Q: The target is a bacterial antibiotic biosynthesis monooxygenase: MILEHAILPVVPGREAEFEAAFAEALTIISGMPGFVDLTLSRSIETPNAYLLLVHWERVEDHDPGFREAPEYGRWRELLHGHYEPFPVVEHFRQVASIGMSSEPAGADAREPADADGIHPTSAAATR

The starting binder is an antibody Fv: VH: EVQLVESGGGLVKPGGSLRLSCAASGFTFSLYTMHWVRQTPEKRLEWVATIFPSGSQTYFPDSVKGRFTISRDNAKNSLYLQMNSLRAEDTAVYYCARFAANEDGQLIPGMSVWGQGTTVTVSS VL: DIVMTQTPLSLSVTPGQPASISCKSSQRLSNNKGITLLNWYLQKPGQSPQLLIYYVSNRFSGVPDRFSGSGSGTDFTLKISRVEAEDVGVYYCMQIDLQTRTFGGGTKVEIK

Predicted complex (target, then binder):
């Protein structure tokens, strides 16, 4: 399982419009092969900055998978006009984690990733 | 209390025009995508229009595209539907609806707040 | 365009008994691991619709736990484990595809 990470710098004053566009864009990315989950968080200190975190089974599911899919055109139309400057997308492999309140059931994955979406060594793809 | 109240419905002849209004209260109107949904006499629900918070983006199904216009006035907490070239099949109860949000304010694709509706009848 | 087909068109249920409503889409709505934008609404007599279930199976705030949603691909189900008098009305599924929204034809639930 691979984490896609981006800080999204939304043009000041366009935050509500961006959030509305993003809520519609969820219909696009959530249907993609290898998509696991997504969170979008708004920065408290910098209210026009947003943190995008997306989990993919493999980096290839994001790039080239999503990036070359027909659906990506619609994603771009909805979202890319809100950014200034355009965000940097990076991918991360998890090294450590610790639970707090603990969903001991490993909060997520009942499906054995032996369907092979989840590989600690998967190289990140971008965008 | 979160509330939406529609008005402006009535009887109109085919080819005519009508403007519906929706007054919002109890929430920050300018933060929400808004919708119009209609209910036909056969009790089918049909999505009619969507407008983003700033009013800059609007969406329509093919059945009304080019005939209907959606607009909003965030200073007046008001949503509008301008309906032109009306047809008998546009006869319905028209609801305004707000984009859904959970208790934590997270946006959920859907419609959680609806008005009571206003009736439009298109008949000779 | 996506067509949403509900069955049955109506149900007459003895109070305290379960009810099940089917919603089928003309196209696959998601992959088998993705979030599916399939909602359920209830319109009680004389009222406007209200959101019950979002993302196939998530109950909206204030919705009793006797309501549950399930399904994937093209086939979705709303279940009421024990029908109560206040559950009478018309149930609609709705899908969201890109920026379009399509309702099912509705299922009327009545008490015997």
């Amino acid at each position: 399982m691979i984490l896609e990470h981006a800080i999204l710098p939304v043009v000041p004053g366009r935050e509500a419009e961006f959030e509305a566009a993003f809520a519609e864009a969820l219909t696009i990315i959530s249907g993609m092969p290898g998509f696991v989950d997504l969170t979008l968080s708004r920065s408290i200190e910098t209210p026009n900055a947003y943190l995008l975190l997306v989990h993919w089974e493999r980096v290839e599911d994001h790039d080239p998978g999503f990036r070359e899919a027909p659906e990506y055109g619609r994603w771009r139309e909805l979202l890319h006009g809100h950014y200034e400057p355009f965000p940097v997308v990076e991918h991360f492999r998890q090294v450590a984690s610790i639970g707090m309140s603990s969903e001991p059931a490993g909060a997520d994955a009942r499906e054995p990733a032996d369907a092979d979406g989840i590989h600690p060594t998967s190289a990140a793809a971008t965008r | 209390e979160v509330q939406l109240v529609e008005s402006g419905g009535g009887l109109v002849k085919p080819g005519g025009s009508l403007r519906l209004s929706c007054a919002a209260s109890g929430f920050t109107f300018s933060l929400y995508t808004m919708h119009w949904v209609r209910q036909t006499p056969e009790k089918r629900l049909e999505w009619v229009a969507t407008i983003f918070p700033s009013g800059s983006q609007t969406y329509f199904p093919d059945s009304v595209k080019g005939r209907f216009t959606i607009s909003r006035d965030n200073a007046k907490n008001s949503l509008y539907l301008q309906m032109n070239s009306l047809r008998a099949e546009d006869t319905a109860v028209y609801y305004c609806a707000r984009f859904a949000a959970n208790e934590d304010g997270q946006l959920i694709p859907g419609m959680s707040v609806w008005g009571q509706g206003t009736t439009v009848t298109v008949s000779s | 365009d996506i067509v949403m087909t509900q069955t049955p068109l109506s149900l007459s249920v003895t109070p305290g008994q379960p009810a099940s409503i089917s919603c089928k889409s003309s196209q696959r709505l998601s992959n088998n691991k993705g979030i599916t934008l399939l909602n359920w609404y209830l319109q009680k007599p004389g009222q406007s619709p209200q959101l019950l279930i979002y993302y196939v199976s998530n109950r909206f705030s204030g919705v009793p736990d006797r309501f549950s949603g399930s399904g994937s691909g093209t086939d979705f189900t709303l279940k009421i484990s024990r029908v109560e008098a206040e559950d009478v009305g018309v149930y609609y599924c709705m899908q969201i595809d890109l920026q379009t929204r399509t309702f099912g034809g509705g299922t009327k639930v009545e008490i015997k």

Where do they meet?

A: Mostly along a helical stretch of the target. H: and L: mark the binder's heavy and light chains, each numbered sequentially, and target residues have no prefix. CDR-H2 lies against A16, E17, A20, A21 and E24, while CDR-H3 touches E19 and A23. CDR-L3 reaches E24, I28 and R74, and CDR-L1 covers T27, S30, G31, M32 and E57. All structures and outcomes here come from computation, not from experiment.

Q: What does the first round, L:I35->E + L:R101->K, do?

A: The modelled interface deteriorates sharply, so the start remains the working design. L:I35 in CDR-L1 rests on S30 and makes a backbone hydrogen bond to it, while L:R101 in CDR-L3 forms a salt bridge with E24. The variant has no reliable pose. Glutamate may suit the packing poorly, or lysine may lack arginine's reach, but the two effects cannot be separated.

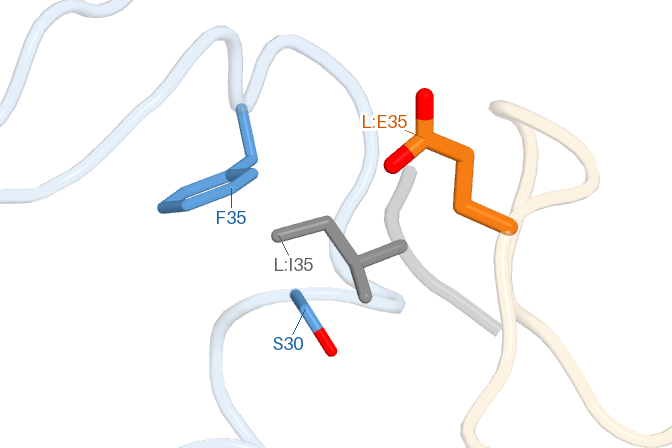
L:I35->E near S30 and F35, overlaid on the earlier pose, with the old side chain gray, the new one orange and target residues blue. These views use one predicted model apiece and draw its polar contacts as dashes; the description keeps to bonds found in a majority of the models.

Q: And H:P53->I + H:S56->N, in CDR-H2?

A: The pair ranks far worse and is dropped. The proline sits against A16, E17 and A20, and the serine hydrogen-bonds to E17. The variant cannot be placed with confidence; perhaps this closely fitted loop has little room for larger side chains.

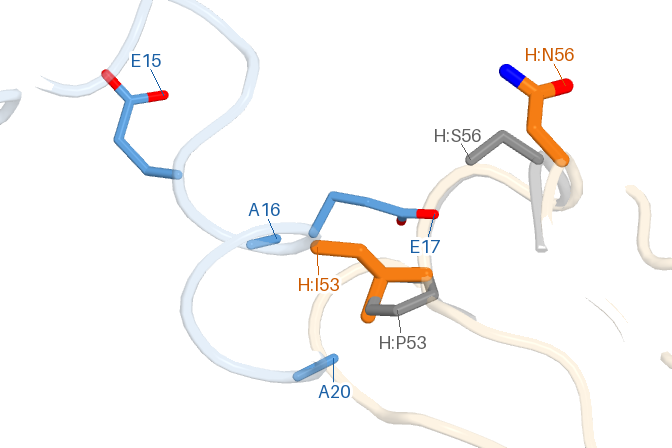
H:P53->I + H:S56->N, overlaid on the earlier pose beside E15, A16, E17 and A20.

Q: What about H:P109->L + L:L98->D?

A: This comes out ahead in the prediction and becomes the working design. In CDR-H3, a proline that only grazes A23 gives way to a leucine packed against A23 and L26. In CDR-L3, leucine's contact with I28 is exchanged for an aspartate salt bridge to R74. The pose shifts, and L:I35 loses its hydrogen bond and packing with S30. Both new contacts make chemical sense, so neither mutation can take sole credit.

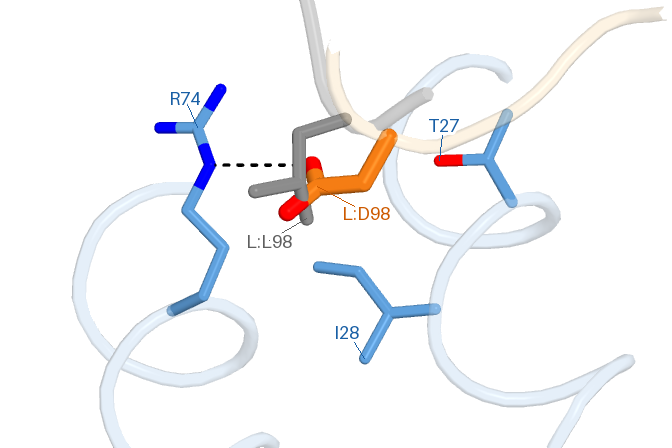
L:L98->D with T27, I28 and R74.

Q: How does L:G34->I fare in CDR-L1?

A: The modelled interaction gets weaker, so glycine stays. It lightly touches F35 and V36, whereas isoleucine packs against V36 in a shifted pose, with added packing of L:I35 on S30 and L:D98 on R74. Those gains do not explain the result. The loop may need glycine's backbone freedom.

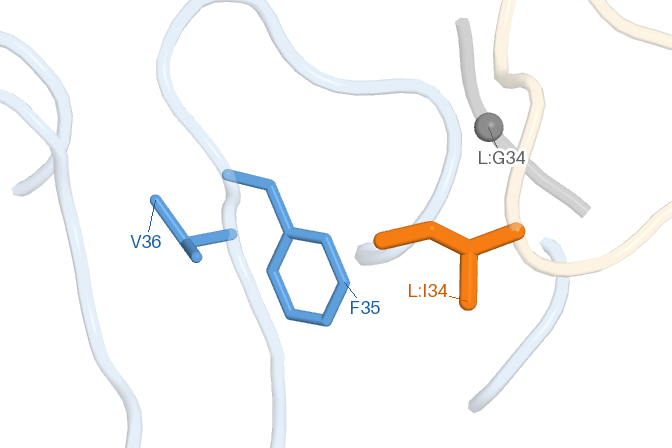
L:G34->I near F35 and V36, with the old binder overlaid on the new pose.

Q: And next door, L:K33->R?

A: It ranks far worse and is set aside. Lysine forms a salt bridge with E57, in a target loop, and arginine yields no dependable pose. Since the charge is preserved, the size or shape of the charged group probably matters too.

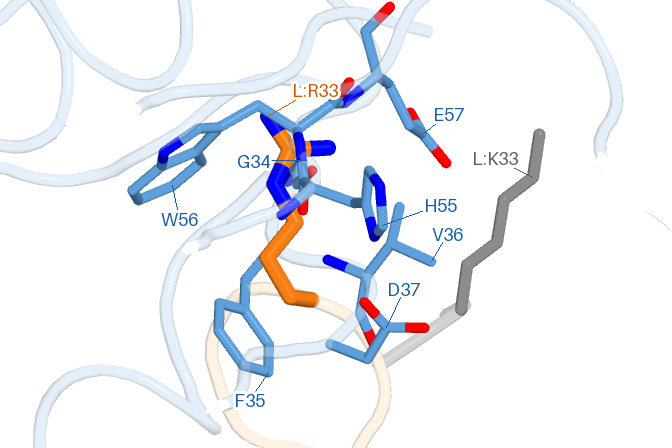
L:K33->R, overlaid on the earlier pose near G34, F35, V36 and E57.

Q: What happens with L:I35->S + L:D98->W?

A: The pair is predicted to destabilize the complex greatly and is not kept. L:I35 now only skims S30 and F35, but L:D98 pairs with R74. Replacing that charge with a bulky ring is a plausible cause, although the variant has no trustworthy pose and serine may contribute.

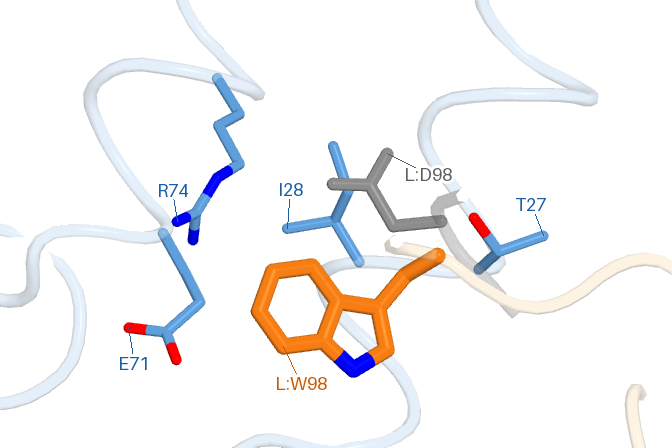
L:D98->W among T27, I28, E71 and R74.

Q: Back in CDR-H2, what does H:Y59->N do?

A: It falls far behind in the prediction, and tyrosine stays. Its light contacts with R74 and L78 hardly explain why the variant has no convincing pose. The ring may support neighbouring binder residues in a way that asparagine cannot.

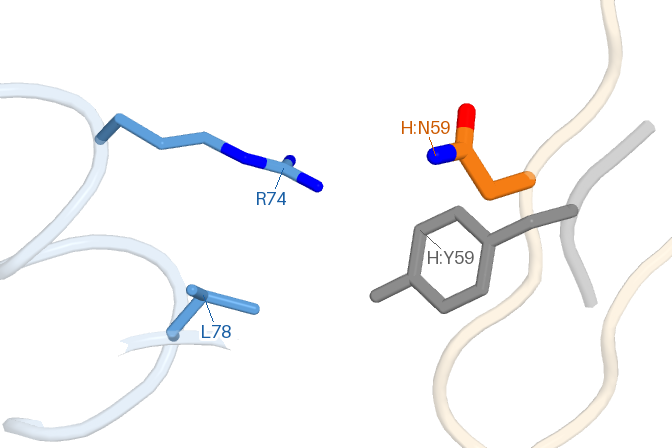
H:Y59->N beside R74 and L78.

Q: And H:L31->D, in CDR-H1?

A: The modelled interface improves, and the mutation joins the working design. Both side chains merely brush A16. Elsewhere, L:D98 gains packing against R74 and H:S56 loses packing against E17. The contacts give no clear reason, though aspartate may suit this peripheral position better than a greasy leucine.

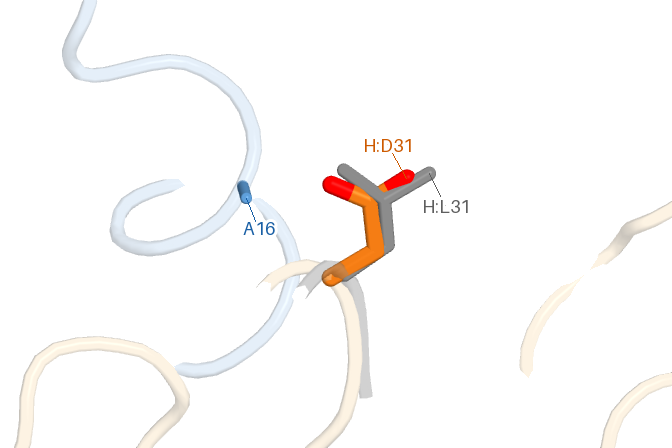
H:L31->D next to A16.

Q: What does the round with L:K33->N show?

A: The modelled interaction gets much weaker, so lysine is retained. Asparagine hydrogen-bonds to the backbone of F35 but gives up the E57 salt bridge. Together with the arginine result, this suggests that the position favors both lysine's charge and its slim shape.

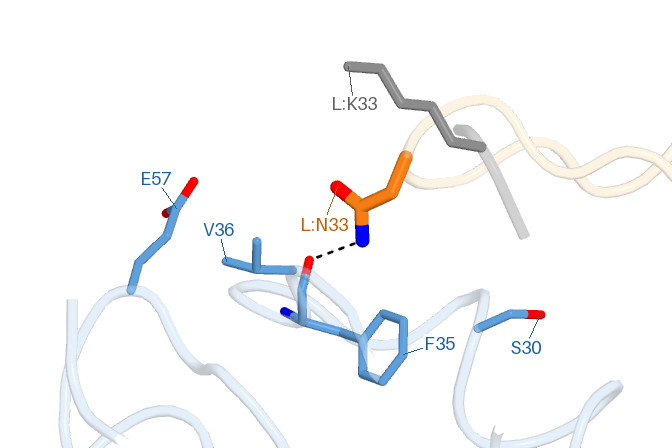
L:K33->N with S30, F35, V36 and E57.

Q: How about L:R101->N?

A: It ranks far worse and is discarded. A short, neutral amide cannot reproduce arginine's salt bridge to E24, and no reliable pose emerges. This time the mutation stands alone, so the loss traces to this position.

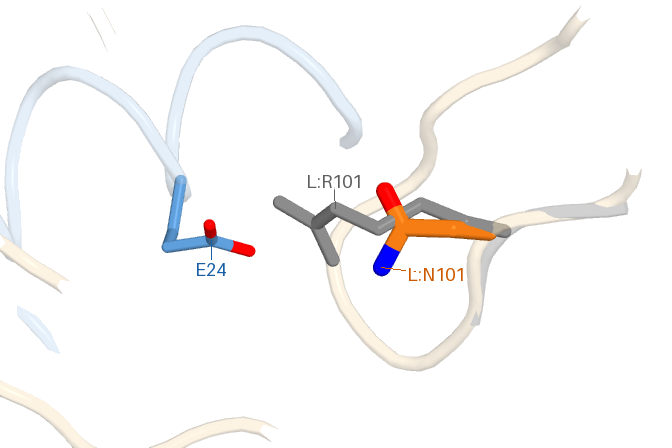
L:R101->N, overlaid on the earlier pose beside E24.

Q: What follows from L:L37->F, in CDR-L1?

A: It is predicted to stabilize the complex and is carried forward. Leucine packs against T27 alone, while phenylalanine spans L26, T27 and S30. The broad ring probably covers this part of the helix more fully. In the heavy chain, H:P53 and H:S56 also gain packing against E17.

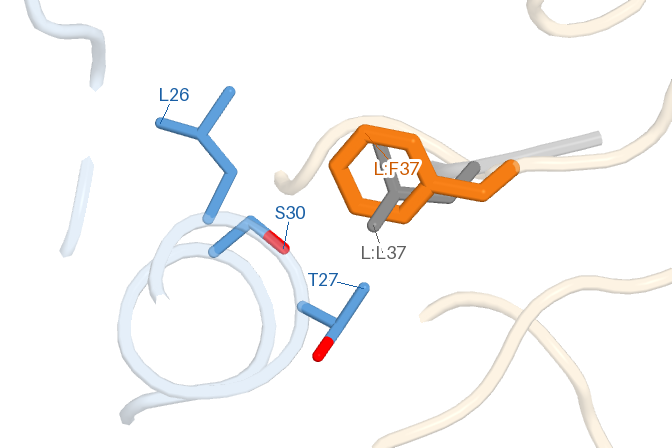
L:L37->F against L26, T27 and S30.

Q: And L:Q99->G, in CDR-L3?

A: The prediction is essentially unchanged, and the working design keeps glutamine. That side chain now packs against R74, whereas glycine just grazes E24. H:Y59 loses a hydrogen bond it has by now formed with R74, and L:D98 gains a backbone hydrogen bond to T27. These changes may offset each other.

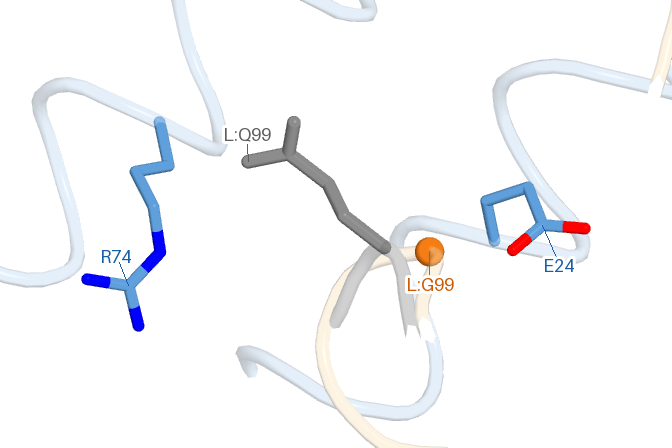
L:Q99->G with E24 and R74.

Q: What does H:F99->Y do in CDR-H3?

A: The modelled interface deteriorates, so phenylalanine stays. Its ring rests on A23, while tyrosine instead hydrogen-bonds to E24 and the pose shifts. Accommodating the hydroxyl may cost more in nonpolar fit than the new bond repays.

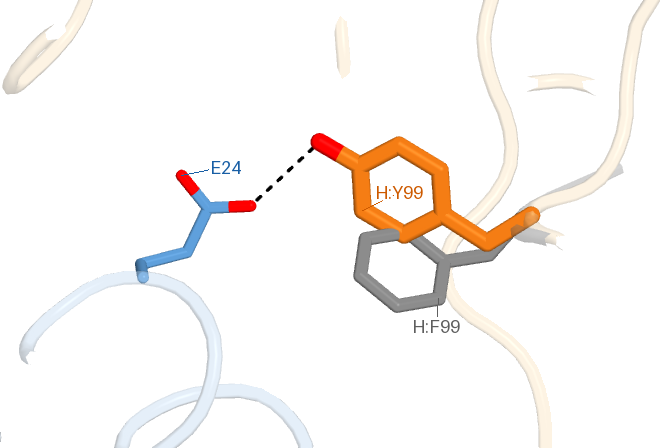
H:F99->Y near E24, with the old binder overlaid on the new pose.

Q: What about L:D97->L + L:Q99->G?

A: This comes out behind in the prediction and is dropped. L:97 makes only glancing contact with T27 either way, and glycine gives up the packing on R74. H:L107 gains contact with A23, but H:P53 and H:S56 lose packing on E17, and H:Y59 loses its bond to R74. Since glycine alone is neutral, the leucine or the combination is the likely cause.

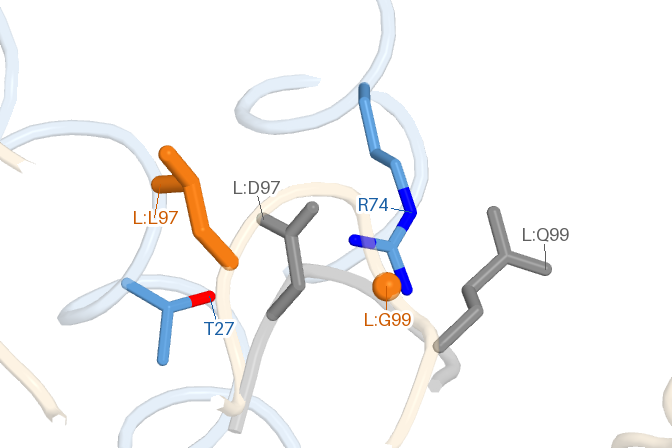
L:D97->L + L:Q99->G with T27 and R74.

Q: How does L:N31->D fare in CDR-L1?

A: It ranks about the same and is not adopted. Asparagine lies against G31 at this stage, while aspartate has no lasting target contact, and L:D98 gains a backbone hydrogen bond to T27. The G31 contact appears either minor or compensated.

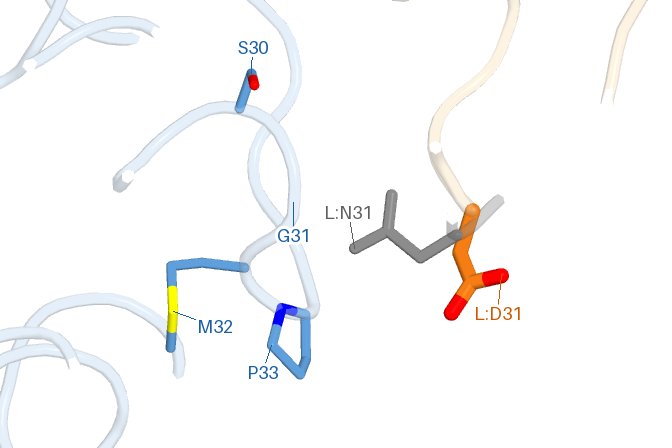
L:N31->D near S30, G31, M32 and P33.

Q: And H:L109->K, in CDR-H3?

A: The modelled interaction gets far weaker, so leucine stays. It now packs against A23 and E24. Lysine packs against A23 and L26, hydrogen-bonds to the A23 backbone and forms a salt bridge with E24. However, the pose shifts, and packing is lost between H:L107 and E19 and between L:D98 and R74. Those losses, and perhaps the cost of stripping water from a charge, may outweigh the new bonds.

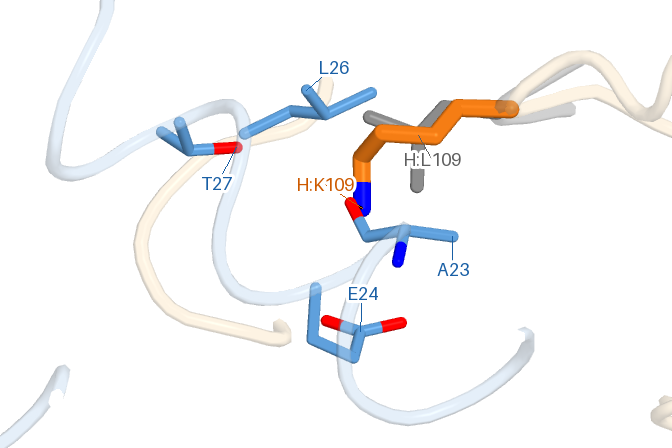
H:L109->K among A23, E24, L26 and T27.

Q: What happens with H:P53->N?

A: It ranks far worse, and proline is kept. Proline fits against A16, E17 and A20, whereas the asparagine variant cannot be placed reliably. A compact ring that also restrains the loop may be what matters, which would fit the earlier pair containing isoleucine too.

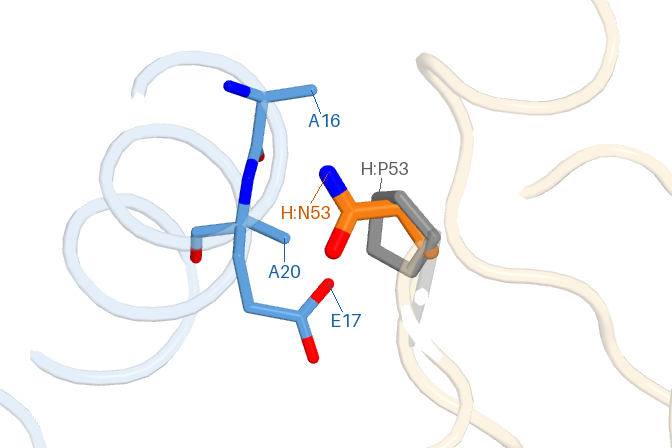
H:P53->N, overlaid on the earlier pose beside A16, E17 and A20.

Q: Which design is best overall?

A: The one carrying H:L31->D + H:P109->L + L:L37->F + L:L98->D. It ranks far better than the start, and its interface is predicted with confidence.

Its sequence is: VH: EVQLVESGGGLVKPGGSLRLSCAASGFTFSDYTMHWVRQTPEKRLEWVATIFPSGSQTYFPDSVKGRFTISRDNAKNSLYLQMNSLRAEDTAVYYCARFAANEDGQLILGMSVWGQGTTVTVSS VL: DIVMTQTPLSLSVTPGQPASISCKSSQRLSNNKGITFLNWYLQKPGQSPQLLIYYVSNRFSGVPDRFSGSGSGTDFTLKISRVEAEDVGVYYCMQIDDQTRTFGGGTKVEIK

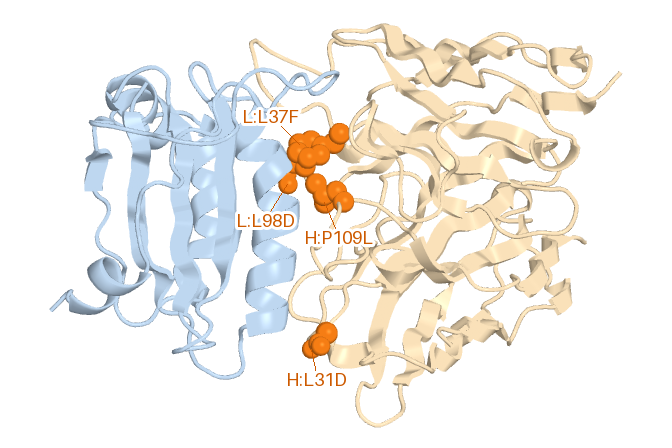
The whole final complex, with the target pale blue, the binder pale orange and side chains that differ from the start as orange spheres.

Q: What does this target want from a binder?

A: The predictions favor nonpolar cover along the helix: proline at H:53 by A16 and A20, phenylalanine at H:99 and leucine at H:109 over A23, and an aromatic ring at L:37 across L26, T27 and S30. H:F52 and H:L107 add packing, though neither is varied here.

Around that core, they favor matched polar partners: serines at H:54 and H:56 for E17, arginine at L:101 for E24, and aspartate at L:98 with tyrosine at H:59 for R74. Lysine is preferred at L:33, even though its E57 salt bridge is not among the final contacts. At the edge, aspartate is preferred to leucine at H:31, while L:31 tolerates aspartate and L:99 tolerates glycine.

They disfavor bulk at L:34, polar groups in place of the nonpolar side chains over A23, and removal of the charged partners. Even a swap that keeps the charge or adds a bond can weaken the modelled interaction, so each mutation needs judging across the whole interface.